Mutational analysis of a nanobody directed at a Paenibacillus acyl carrier protein

A tyrosine at the end of a helix, flanked by an arginine and a glutamine, was the most distinctive residue of the site examined on this Paenibacillus acyl carrier protein. The binder was a 120-residue nanobody, numbered sequentially rather than by an antibody scheme. All structures and outcomes below were predicted by modelling, and none was tested experimentally.

Target sequence: MSEQLKSQLHTLVGEIIEVDDFASDAHLSEELSIDSMMLIEIVARIEQRYQVKVAEELLPQMTSVDAIYSVVSGLLSGESEAAAGASE

Starting nanobody: EVQLAESGGGLVEPGGSLRLSCAASGRDFVLIGMGWGRQAPGKQRELVATITNGGTIDYVDSVKGRFTISRDNAKNTVYLQMNSLKPEDTAVYYCNAKVVDDSLDPVDSWGQGTQVTVSS

This is the structural model for those sequences.
């Protein structure tokens, strides 16, 4: 389950930034030169595909595919929002 | 692929209650929601109740106030509590899962169905 989600997110991000090969921990803005418009498009496509709502305060955390995976994984579980919402 | 196992159907008198359950299992997919549909003889299948992994619930108008959908996250299981059953609720009830597999768009997957018969 979790490996499938990360793979899907890596592909999704790669399509938008037009890069085929990059590390899942690569910093999107610093290493891959994405701007805020690209991040907004990534978020919009995630919201459409996975039928989740990404709150605006989560955007600063979405700095890499790994970070995006953590955010989206929490949204899809629903439990993470309730149980892990108290974590940092 | 997702695999869905429904249970809980049966024969009940009008006004009675039944509880359906459905467990999702398998791999190579991302589960984004579950629900129930039903198909009465000679009719098209209709969605009855849905619940997303984020907890958003929706019902068709004809069952609001009588049916309750819930989820047990630990077991990947969805339940449909059906109260105040009427003869018009007679149908095959199908578990539904909305998943993202290797395709780009979410798709619906359906179980084998469990018969619910409400008969006086």

Each round mutated the best design so far, termed the incumbent, and was judged against it. The first incumbent, the starting nanobody, could not be placed on the target with confidence.

1. V30Y, in CDR1, was predicted to destabilize the complex. It replaced a small branched side chain with a large aromatic one, but neither version adopted a reliable binding mode, so no contact could account for the result.

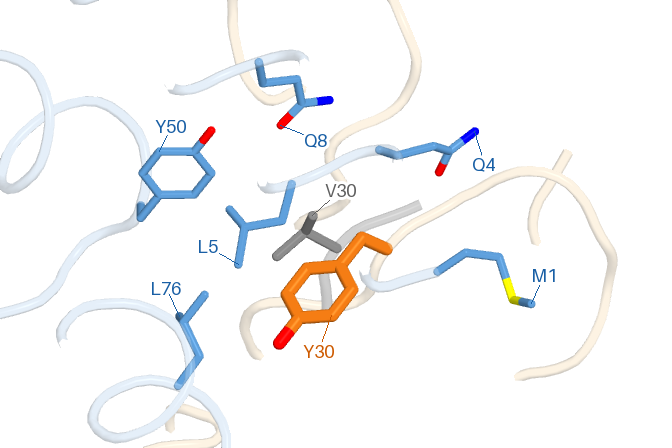
Close-up of V30Y near target Q4, L5 and Y50, with the old side chain gray, the new one orange and target residues blue. These views use one predicted model apiece and draw its polar contacts as dashes; the text goes by what most predictions agree on, which may be fewer bonds.

2. The binder bearing D28W/L104I underperformed the incumbent in the model. It exchanged a CDR1 carboxylate for an indole and moved the branch point of a CDR3 side chain. Its placement stayed uncertain, and the two effects could not be separated.

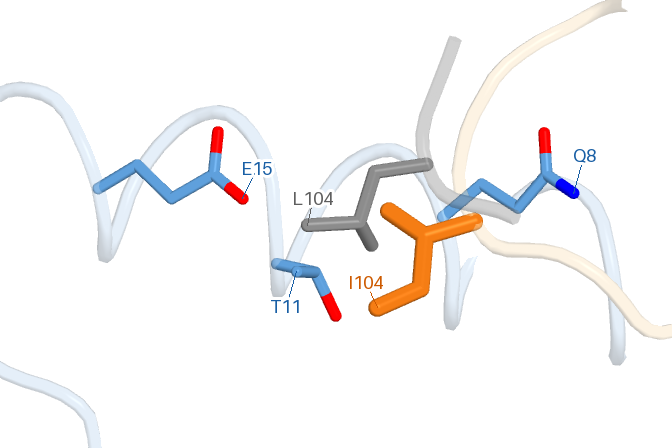
L104I near target Q8, T11 and E15, with the old binder laid onto the new pose.

3. For L31I/N53I, the predicted binding outlook was negative. CDR1 kept its hydrophobic character, while CDR2 lost an amide capable of hydrogen bonding. No credible interface emerged to show which mutation mattered.

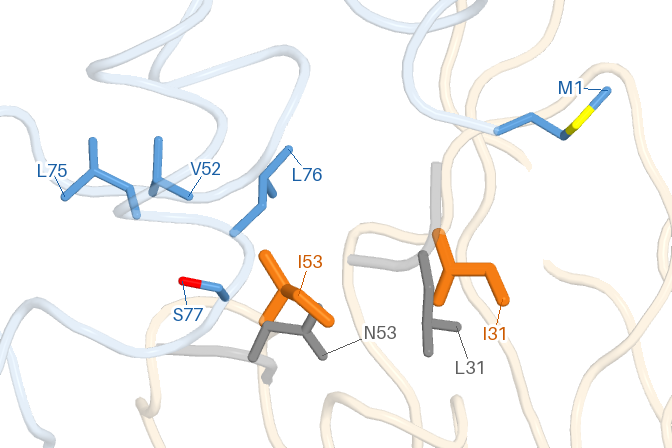
L31I/N53I with target M1, L75, L76 and S77.

4. Carrying V100N, the binder was expected to interact more weakly than the incumbent. A polar amide replaced a hydrophobic CDR3 side chain, but the orientation remained unresolved and the contacts offered no explanation.

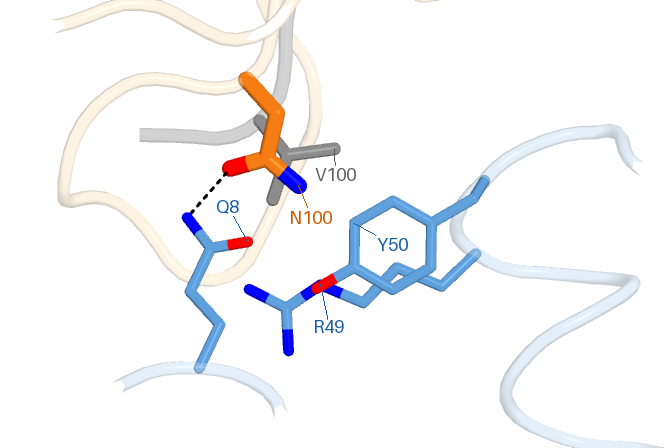
V100N with target Q8, R49 and Y50.

5. L31F likely made the nanobody a looser binder, according to the model. An aromatic ring at this CDR1 position defined the interface no better than leucine had, and the starting design was retained.

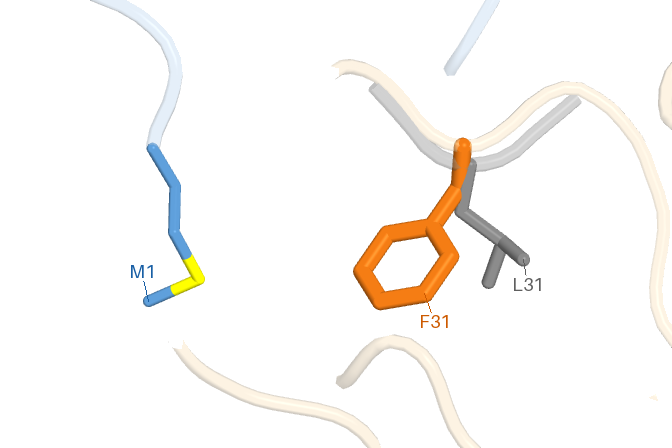
L31F beside target M1.

6. L104S was predicted to stabilize the complex. The binder now took a defined position, with S104 of CDR3 grazing target R49. A small hydroxyl side chain plausibly suited this charged neighbor better than leucine, although so faint a contact hardly explained the whole gain. This variant became the incumbent.

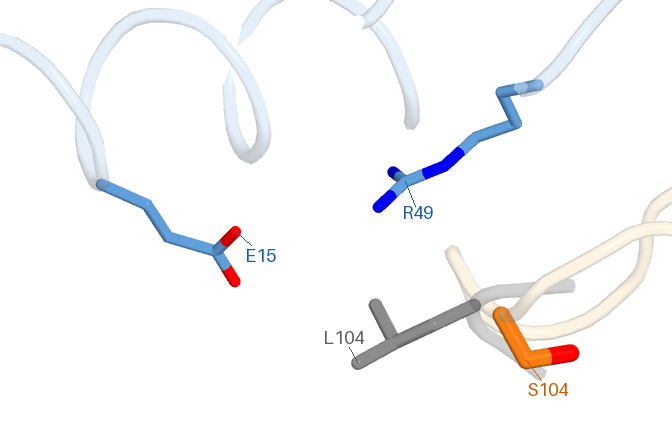
L104S with target E15 and R49.

7. The binder bearing L31V/S103G was computed to underperform the incumbent. Binder L31 had brushed target M1 and L76, and S103 had brushed R49. With both side chains trimmed, the placement became uncertain again, perhaps through lost peripheral contact or the extra flexibility of glycine.

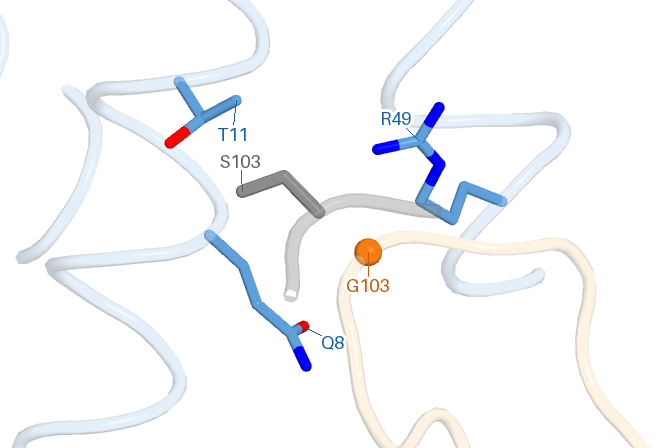
S103G with target Q8, T11 and R49.

8. The modelled binding outlook for P106Q, in CDR3, was positive. Proline had only skimmed target Q48, R49 and Q51, whereas glutamine hydrogen bonded to the backbone of Q48 and R49. Carbonyls at the end of a helix often lack partners, so an amide donor probably suited this spot. Although a hydrogen bond from the binder's V100 backbone to target Q8 was lost, L104S/P106Q became the incumbent.

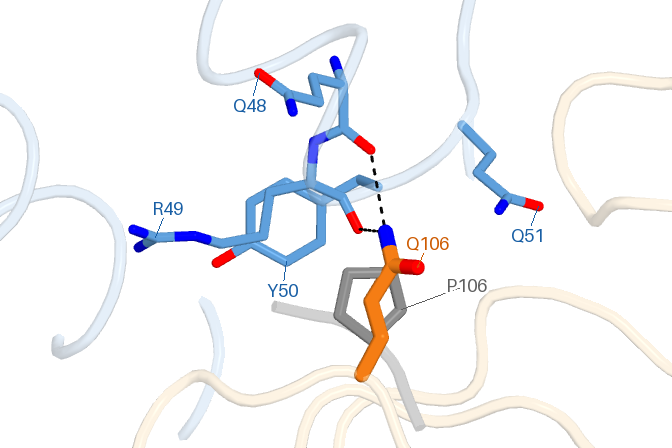
P106Q with target Q48, R49, Y50 and Q51.

9. Carrying V30W/D102S, the binder formed a far weaker predicted interaction. Binder V30 had nestled against target Q4, L5 and Y50, while D102 lay lightly against Q4 and Q8. The mutant had no dependable pose. Tryptophan may have overfilled the space occupied by valine, though a contribution from D102S could not be excluded.

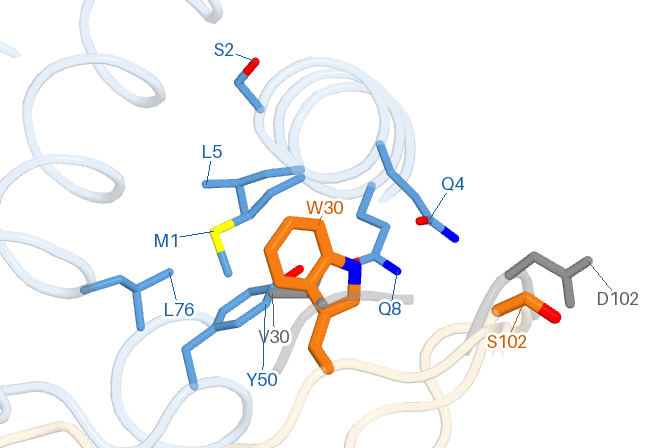
V30W/D102S with target Q4, L5, Q8 and Y50.

10. I32L, in CDR1, was expected to make the nanobody a much looser binder. Isoleucine had rested against target Y50 and Q51, but leucine reached only Y50, and framework N73 lost its contact with target S77. Since the two side chains are isomers, shape appeared to matter more than hydrophobicity alone.

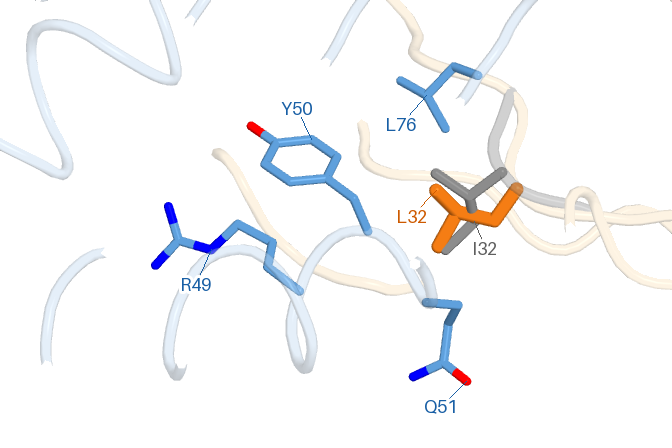
I32L with target R49, Y50, Q51 and L76.

11. V100Q strongly destabilized the modelled complex. Binder V100 had packed against target R49 and Y50, and with glutamine no reliable arrangement remained. The aromatic ring and the arginine's aliphatic stem presumably preferred a compact nonpolar partner, consistent with the earlier result for asparagine.

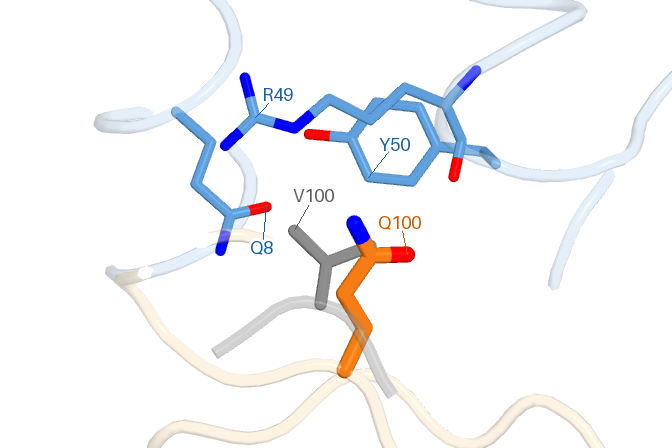
V100Q with target Q8, R49 and Y50.

12. The binder bearing Q106G fell far below the incumbent in the predictions. Glycine removed the side chain that bonded to the backbone of target Q48 and R49, and the binding mode became undefined. Greater loop flexibility may have added to the cost, since proline had sustained a pose without those bonds.

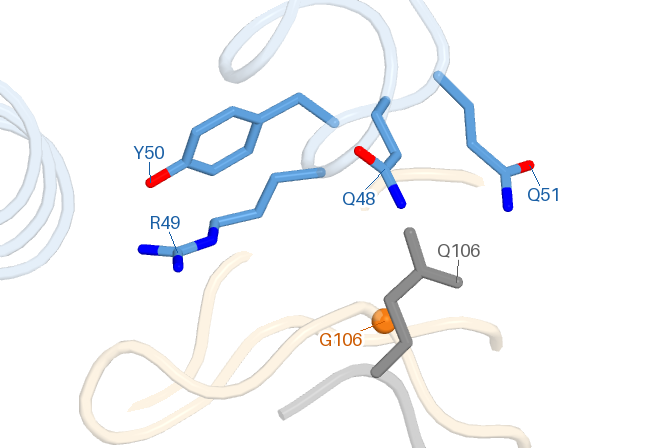
Q106G with target Q48, R49, Y50 and Q51.

13. For G26A, the computed binding outlook was negative. This CDR1 glycine had made no persistent target contact, whereas alanine grazed target M1, and the bond between the binder's V100 backbone and target Q8 returned. These gains did not explain the decline, which may have reflected a loop conformation better suited to glycine.

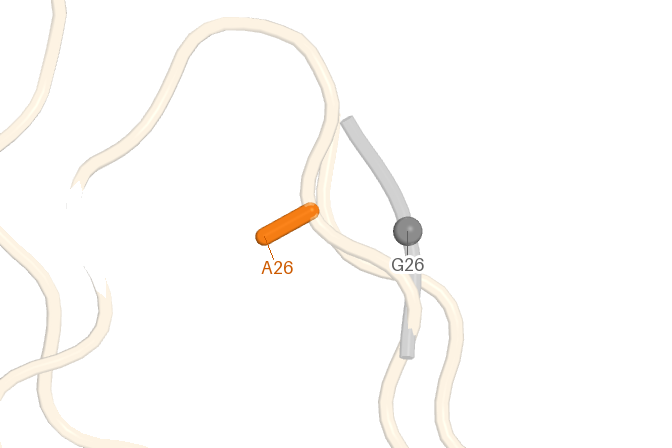
G26A, with no target residue close enough to be drawn.

14. Carrying Q106E, the binder was predicted to interact far more weakly, and it could no longer be positioned with confidence. Glutamate resembles glutamine in size, but its carboxylate cannot donate hydrogen bonds. This suggested that the backbone of target Q48 and R49 called for a donor, despite the nearby positive charge.

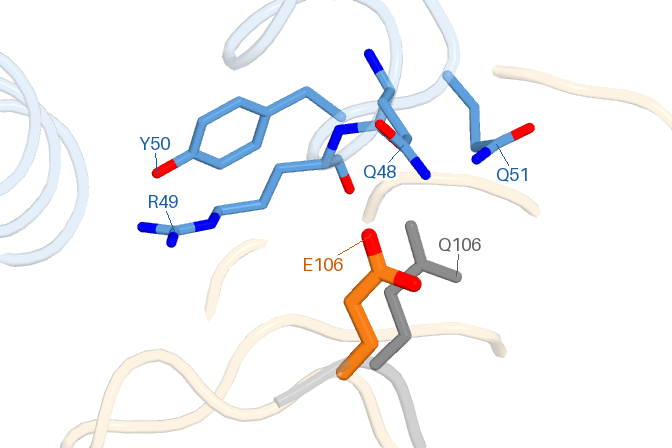
Q106E with target Q48, R49, Y50 and Q51.

15. V100Y made the nanobody a much looser binder in the model. The valine's packing against target R49 and Y50 gave way to an unresolved interface. Together with asparagine and glutamine, tyrosine suggested that this position tolerated neither polar groups nor added bulk well.

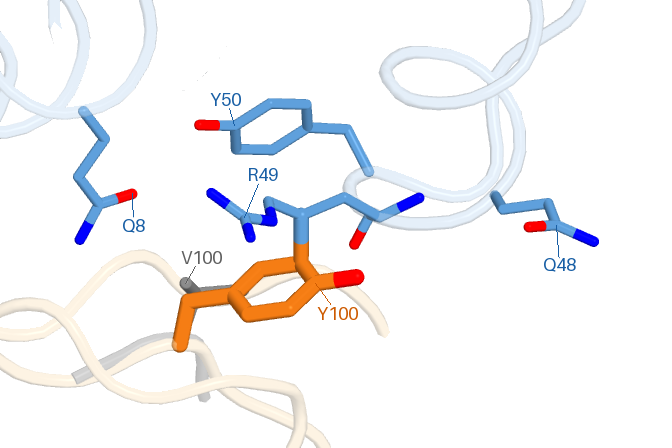
V100Y with target Q8, Q48, R49 and Y50.

16. T52N/Q106Y was predicted to destabilize the complex severely, and it left no trustworthy pose. Binder T52, in CDR2, had no lasting target contact, whereas Q106 bonded to the backbone of target Q48 and R49. A rigid phenol probably could not reproduce the amide's geometry, although T52N was not tested alone.

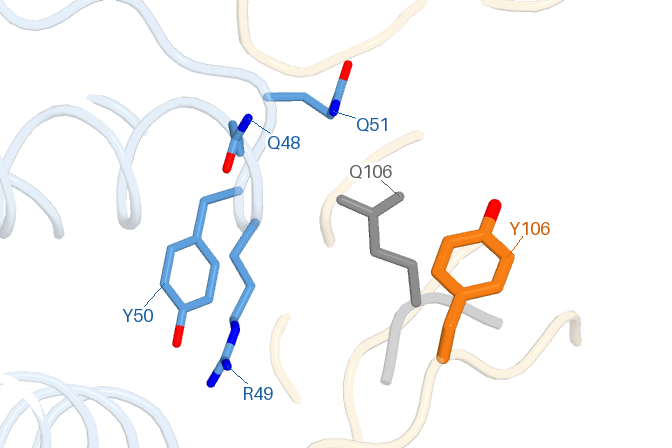
Q106Y with target Q48, R49, Y50 and Q51.

17. The binder bearing V30L/I32T was computed to perform far worse than the incumbent, and its placement was uncertain. Both CDR1 residues had flanked target Y50, with V30 also meeting Q4 and L5, and I32 meeting Q51. Either the longer leucine or the smaller, polar threonine could have spoiled that fit.

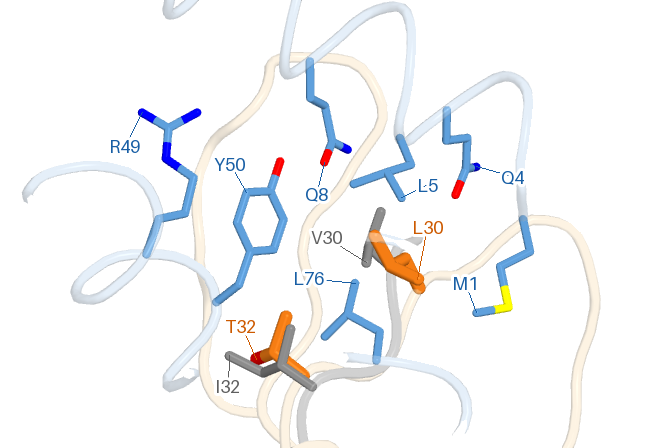
V30L/I32T with target Q4, L5, Y50 and L76.

18. The predicted binding outlook for F29P/D102E was strongly positive. Binder F29 had grazed target M1 and Q4, and D102 had grazed Q4 and Q8; each replacement brushed only Q4. However, the pose shifted, and binder D28 gained packing and a hydrogen bond with target S2, plus a bond to the E3 backbone. Proline may have stiffened CDR1 and presented the aspartate to the start of the target's first helix, where free backbone NH groups suit a carboxylate. Neither mutation could be credited alone, and both passed into the new incumbent.

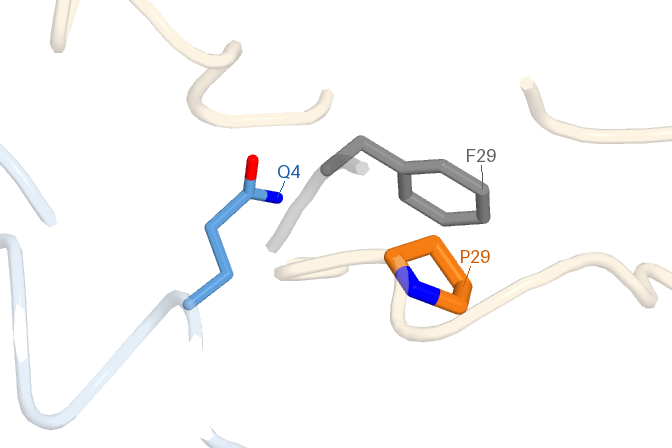
F29P beside target Q4.

19. Carrying V30A, the binder was expected to form a far weaker interaction. Valine had packed against target Q4, L5 and Y50, and alanine left the binding mode undefined. A methyl group was probably too small for this space, while the earlier tyrosine, tryptophan and leucine may have been too large, though the last two accompanied other mutations.

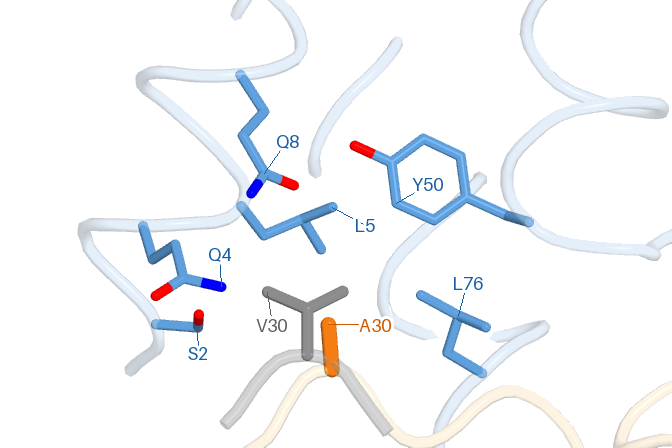
V30A with target Q4, L5, Y50 and L76.

The best design overall was that of round 18, F29P/D102E/L104S/P106Q. It was predicted to bind far better than the starting nanobody, with moderate confidence in its interface.

Final nanobody: EVQLAESGGGLVEPGGSLRLSCAASGRDPVLIGMGWGRQAPGKQRELVATITNGGTIDYVDSVKGRFTISRDNAKNTVYLQMNSLKPEDTAVYYCNAKVVDESSDQVDSWGQGTQVTVSS

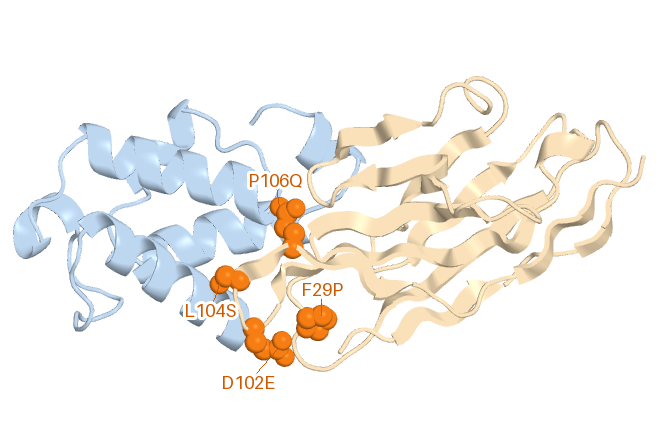
The whole final complex, with the target pale blue, the binder pale orange and side chains that differ from the start as orange spheres.

Taken together, the predictions favored compact, branched hydrophobic side chains around target Y50. Binder V30 packed against target Q4, L5 and Y50, I32 against Y50, Q51 and L76, and V100 against R49 and Y50. Polar anchors bordered this core: an aspartate at binder position 28 engaged target S2, E3 and Q4, and a glutamine at 106 bonded to the backbone of Q48 and R49, with a small serine at 104 resting against R49. Binder N53 bonded to the target's L76 backbone, N73 packed against E79, and the backbones of V100 and D101 bonded to Q8. Proline at 29 and glutamate at 102 were favored as a pair. The models argued against shrinking or enlarging V30, changing the branching of I32, placing polar or bulky residues at 100, adding a side chain at 26, and replacing the amide at 106 with glycine, an acid or, less certainly, an aromatic ring.